Recognition of RsfS by a helical minibinder

A glutamate on a strand of the ribosomal silencing factor RsfS, from Eubacteriales, offers a binding partner both hydrogen bonds and a surface to lean on. Here that partner is a 92-residue minibinder. All structures and binding effects described are model predictions, and experiments might show otherwise.

Target sequence: MKLEAIEQFAAVAVDSLEDKRAIDVEVLKVTPKTTLADVFIVATGTSNTHIKTLAASVEEKLKEVHNLRPHHIEGLEAQNWVLLDYGDLIVHLMLEEDRMFYNLESLWRTSLQQV

Starting binder: SPPFSLIDAMPLLGILNQLLVKAEGAADEAEFDRLAREHMGEYRRAAEEIARRYGDSERMKEMLGLLWAFAQQIVENLREQVRRAAEERARQ

The glutamate is the target's Glu74, which hydrogen-bonds with binder residues Ser5, Leu6 and Ile7. The binder's first helix runs past target Trp81 toward Leu107, while its third stretches from target Leu36 to Val115. Each step tests a mutation against the working design, the best variant so far.

G14W puts tryptophan in the first helix, where binder Gly14 only grazes target Phe101 and Tyr102. Predicted affinity decreases. The variant has no reliable placement on the target, possibly because the indole needs more room than this spot affords.

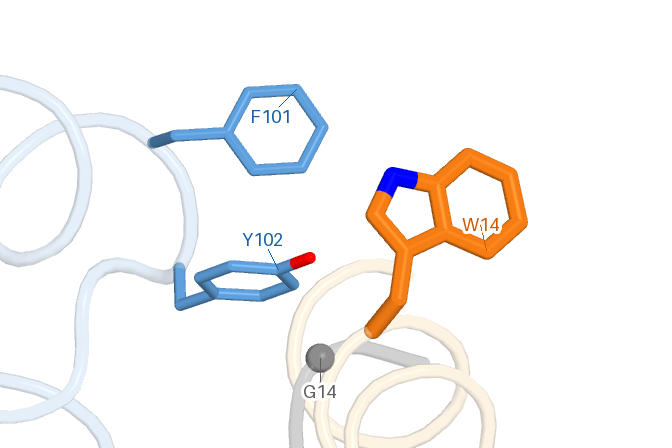
G14W beside target Phe101 and Tyr102, with the old residue gray, the new one orange and target residues blue. Throughout, dashed lines are the polar contacts of just the one model drawn; the text counts only contacts that most of the models share.

P2D changes a proline in the binder's opening loop that has no lasting contact with RsfS. The modelled interface deteriorates. No dependable binding arrangement emerges, and the contacts do not explain why.

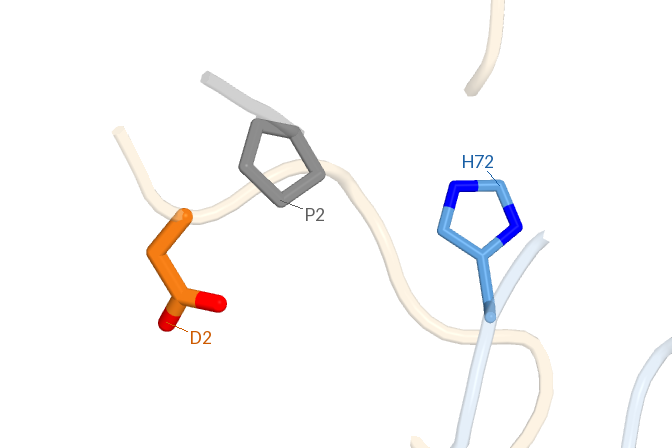
P2D laid onto the earlier design's pose, near target His72.

E24I replaces a first-helix glutamate, also without a regular partner on the target. This mutation is predicted to weaken binding, and the binder's placement becomes uncertain. Isoleucine may suit the helix less well, though the contacts offer no evidence.

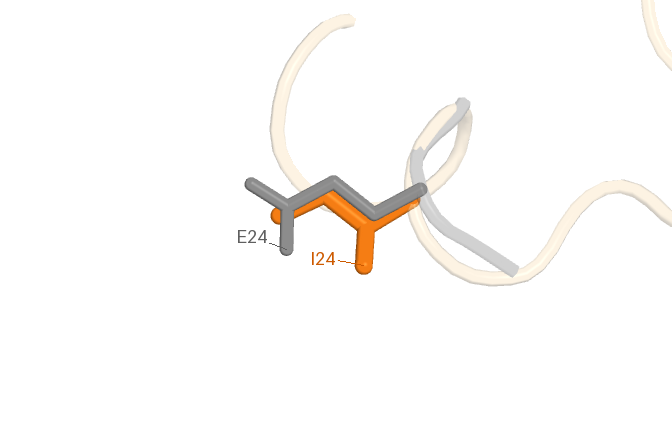
E24I laid onto the earlier design's pose, with no target residue near enough to draw.

R84E reverses a charge in the third helix, where binder Arg84 rests against target Val115. Predicted affinity is essentially unchanged, and arginine stays. The glutamate loses that contact while binder Met10 gains one with target Tyr102, so the arginine's contribution appears small or easily offset.

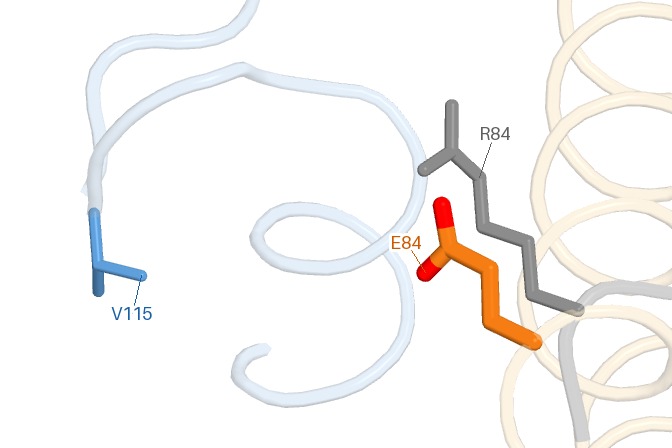
R84E near target Val115.

I7L alters the start of the first helix, where binder Ile7 makes a backbone hydrogen bond to target Glu74 and lies against Glu74 and Leu83. The modelled interface improves, and Leu7 enters the working design. Leucine keeps the Glu74 interactions but trades Leu83 for Trp81, while binder Leu66 leaves target Leu36. Branching farther from the backbone probably fits the tryptophan ring better.

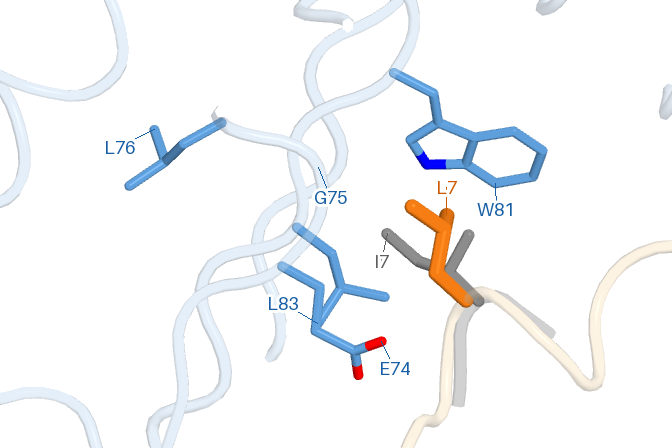
I7L among target Glu74, Trp81 and Leu83.

I74Y concerns the binder's Ile74, nestled on the third helix against target Leu107, Thr110 and Ser111. Predicted affinity decreases, and no trustworthy complex results. A tyrosine ring is probably too bulky for this meeting of helices.

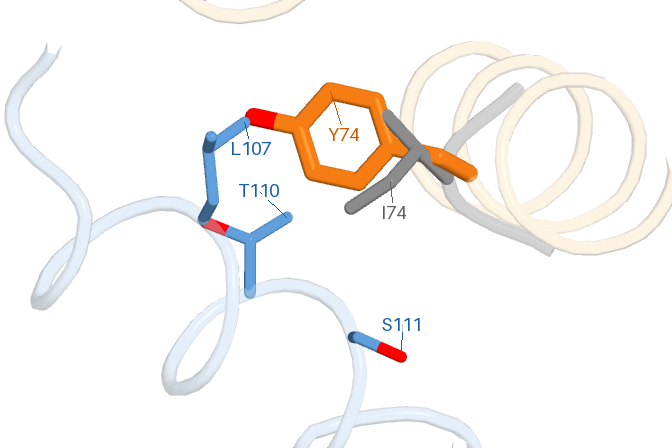
I74Y facing target Leu107, Thr110 and Ser111.

Q73H changes the neighbouring binder glutamine, which touches target Ser111. The modelled interface deteriorates. Histidine keeps the contact and even adds a hydrogen bond to the serine's backbone, so the contacts leave the decline unexplained.

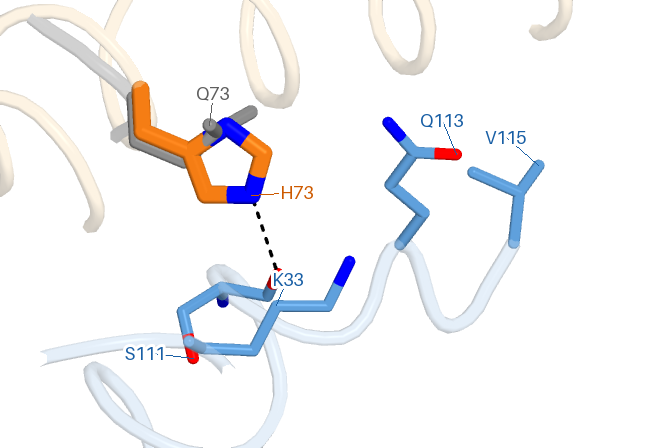
Q73H with target Lys33, Ser111, Gln113 and Val115.

Q73I replaces the same glutamine, beside target Ser111, with a branched hydrocarbon. Predicted binding holds about level, and Gln73 remains. Isoleucine also touches Ser111, with some repacking around binder Leu7 and Leu66, which suggests that this contact does not require a polar group.

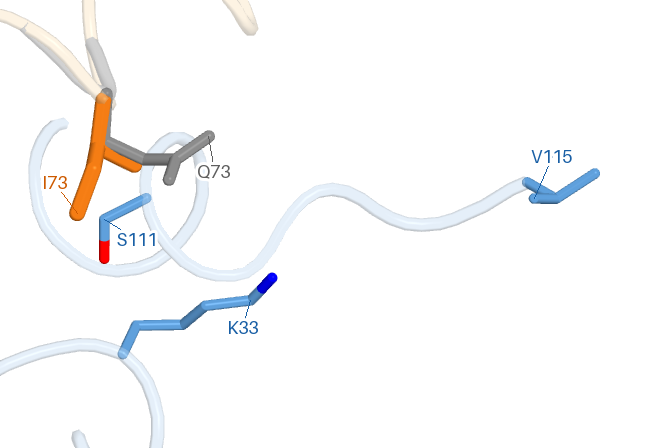
Q73I with target Lys33, Ser111 and Val115.

N77V removes a third-helix asparagine that hydrogen-bonds to the backbone of target Thr110, Ser111 and Gln113 and leans on Gln113. Predicted affinity increases, and the mutation is carried forward. Valine sits against Thr110, Gln113 and Val115. Binder Gln73 now bonds to the Ser111 backbone, while binder Gln81 stops packing against Gln113. Hydrogen bonds must repay the cost of stripping water from polar groups, and nonpolar packing may be the better bargain here.

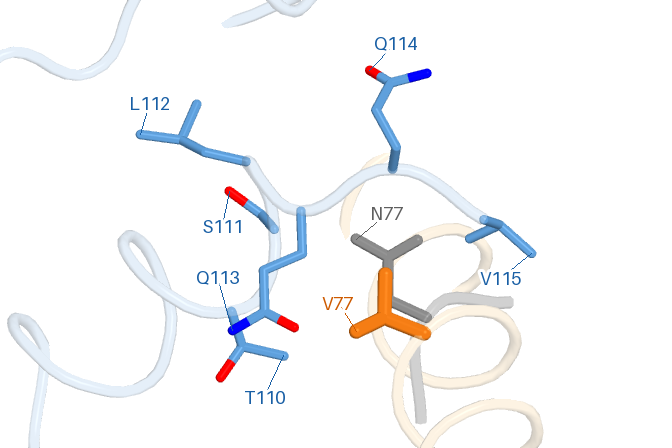
N77V along the target segment from Thr110 to Val115.

L6E introduces an acid into the opening loop, where binder Leu6 makes a backbone hydrogen bond to target Glu74 and covers Leu83 and Ile90. The step is predicted to weaken binding greatly. The backbone bond and Leu83 contact survive, but the carboxylate lies close to target Glu74 and Asp85. Charge repulsion and poorer hydrophobic packing are the likely causes.

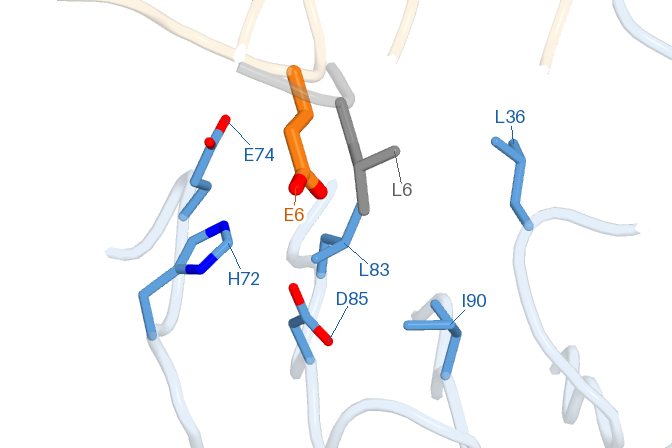
L6E among target Glu74, Leu83, Asp85 and Ile90.

L20R places a positive charge in the first helix, where binder Leu20 meets target Ser106 and Leu107. Predicted affinity increases sharply, and Arg20 joins the working design. Arginine touches only Ser106, while binder Asn17 gives up its hydrogen bond and packing with target Asn103 and settles against Leu107. No salt bridge appears at Arg20. The gain may reflect this rearrangement or a charged tip's comfort in water, but the contacts hardly explain its size.

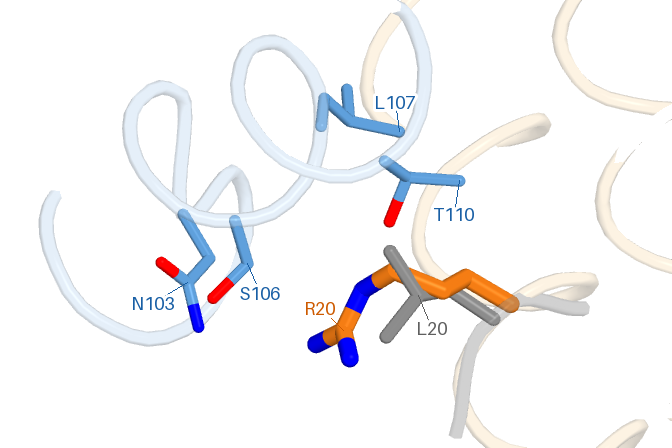
L20R beside target Asn103, Ser106, Leu107 and Thr110.

L7Y enlarges binder Leu7, which holds a backbone bond to target Glu74 and rests on Glu74 and Trp81. The modelled interface deteriorates. Tyrosine additionally reaches target Gly75 and Leu83, but binder positions 6 and 7 both lose their backbone bonds to Glu74. The ring seems to gain surface at the expense of backbone alignment.

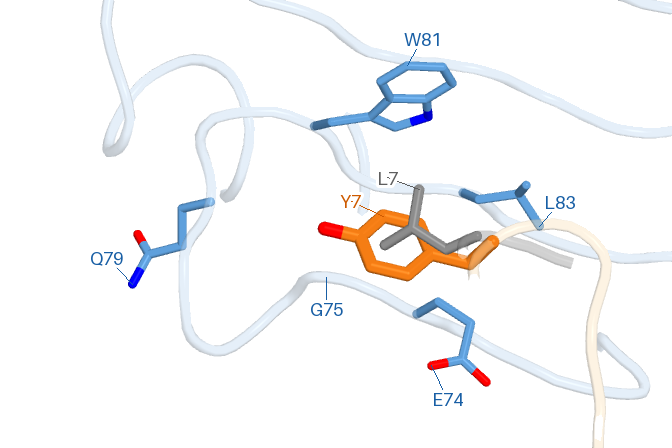
L7Y with target Glu74, Gly75, Trp81 and Leu83.

Q18Y substitutes an aromatic ring for a first-helix glutamine lying against target Phe101. Predicted affinity decreases steeply. Tyrosine finds no persistent partner, and binder Leu6 loses target Ile90. The rigid ring presumably cannot follow the flexible glutamine's path to the phenylalanine.

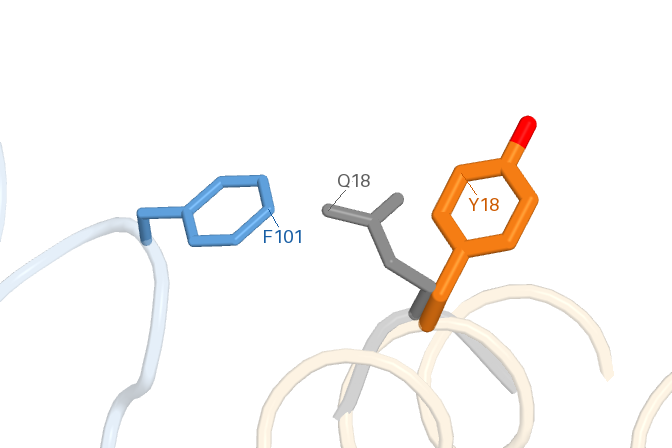
Q18Y near target Phe101.

L7H sets an imidazole where binder Leu7 contacts target Glu74 and Trp81. The modelled interface deteriorates severely. Histidine preserves those interactions and adds a hydrogen bond to the Trp81 backbone, although binder Phe4 parts from target His72. Burying a polar ring may cost more than the new bond returns.

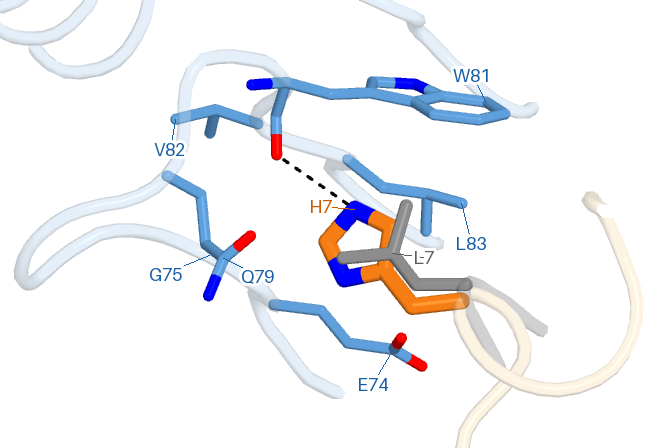
L7H with target Glu74, Trp81, Val82 and Leu83.

S5G strips the side chain from a binder loop serine that hydrogen-bonds to target Glu74. Predicted affinity scarcely moves, and serine is retained. Glycine merely brushes Glu74 and packing shifts elsewhere, with binder Leu7 reaching target Leu83, so the serine's bond appears dispensable.

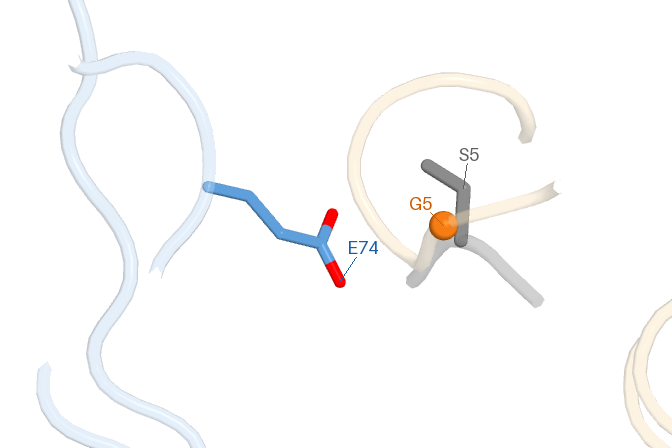
S5G next to target Glu74.

R20M exchanges binder Arg20, which adjoins target Ser106, for a long uncharged side chain. This is predicted to weaken binding by a wide margin. Methionine touches Ser106, Leu107 and Thr110, and binder Asn17 returns to target Asn103, but binder Leu13 and Leu16 both lose Leu107. Leucine and methionine at position 20 each engage Leu107 and fare far worse than arginine, perhaps because they seat the rest of the helix less favourably.

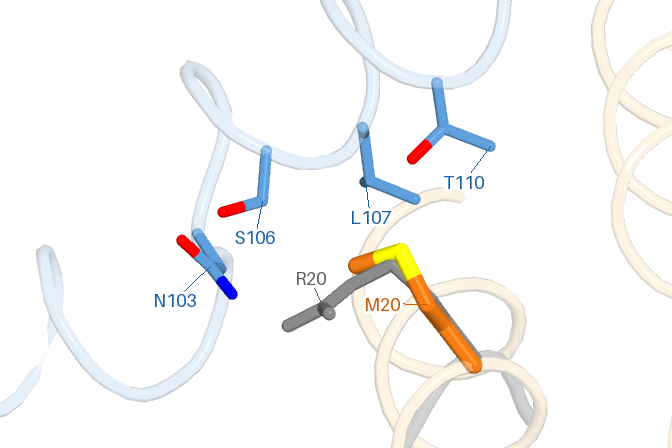
R20M beside target Asn103, Ser106, Leu107 and Thr110.

F4Y adds a hydroxyl to binder Phe4, a loop residue resting on target His72. The modelled interface is about as good as before, and phenylalanine stays. Tyrosine keeps His72 and hydrogen-bonds to target Asp85, a bond that may simply replace one with water.

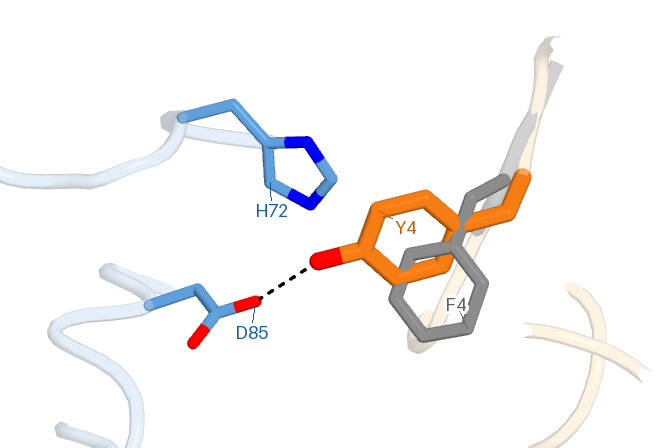
F4Y with target His72 and Asp85.

E76M changes a third-helix glutamate that only skims target Val115. Predicted binding is much the same, so the mutation is not adopted. Methionine does settle against Val115, but this terminal residue may be too mobile to offer much.

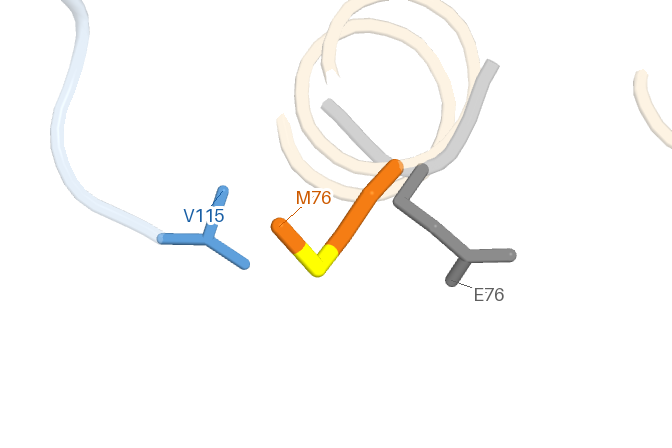
E76M near target Val115.

L13V shortens a first-helix leucine that lies against target Leu104 and Leu107. Predicted affinity decreases. Valine makes only glancing contact with these leucines and target Tyr102, and probably lacks the reach to fill this hydrophobic patch.

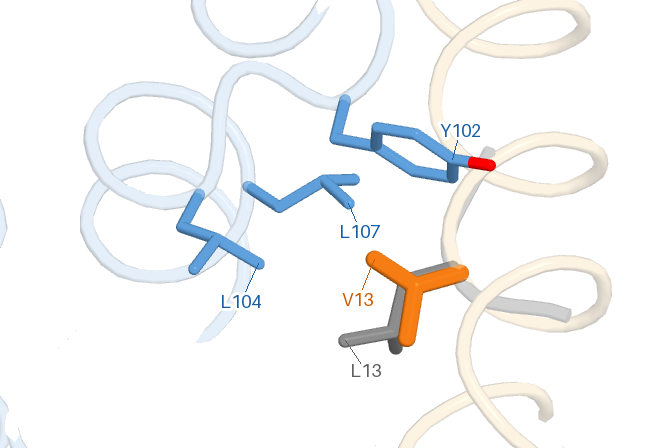
L13V facing target Tyr102, Leu104 and Leu107.

The best design overall is I7L+N77V+L20R, with a confidently modelled interface and predicted binding far better than that of the start.

Final binder: SPPFSLLDAMPLLGILNQLRVKAEGAADEAEFDRLAREHMGEYRRAAEEIARRYGDSERMKEMLGLLWAFAQQIVEVLREQVRRAAEERARQ

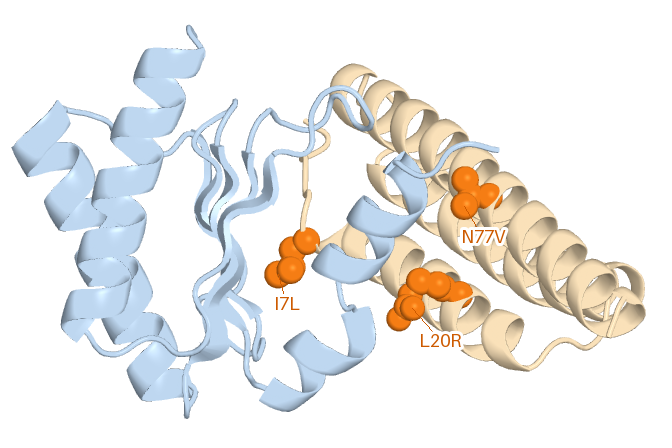
The whole final complex, with the target pale blue, the binder pale orange and side chains that differ from the start as orange spheres.

On the target's strands, the predictions favour backbone hydrogen bonds from binder positions 6 and 7 to Glu74, with leucine at both to cover target Trp81, Leu83 and Ile90. Along the target's helical stretch, they favour a full-length leucine at binder position 13, glutamine at 18 against Phe101, and arginine over leucine or methionine at 20 beside Ser106. In the binder's third helix, they favour the compact hydrophobic pair Ile74 and Val77 around target Thr110, with binder Phe70 completing the modelled contact on target Leu107 and Ser111.

The predictions disfavour an acid at binder position 6, tyrosine or histidine at 7, histidine at 73, and the large rings tried at 14, 18 and 74. Even positions without steady contacts, such as 2 and 24, cannot be assumed free to change. Extra hydrogen bonds or peripheral contacts bring no dependable predicted gain, and the shape and polarity of each side chain appear to matter more.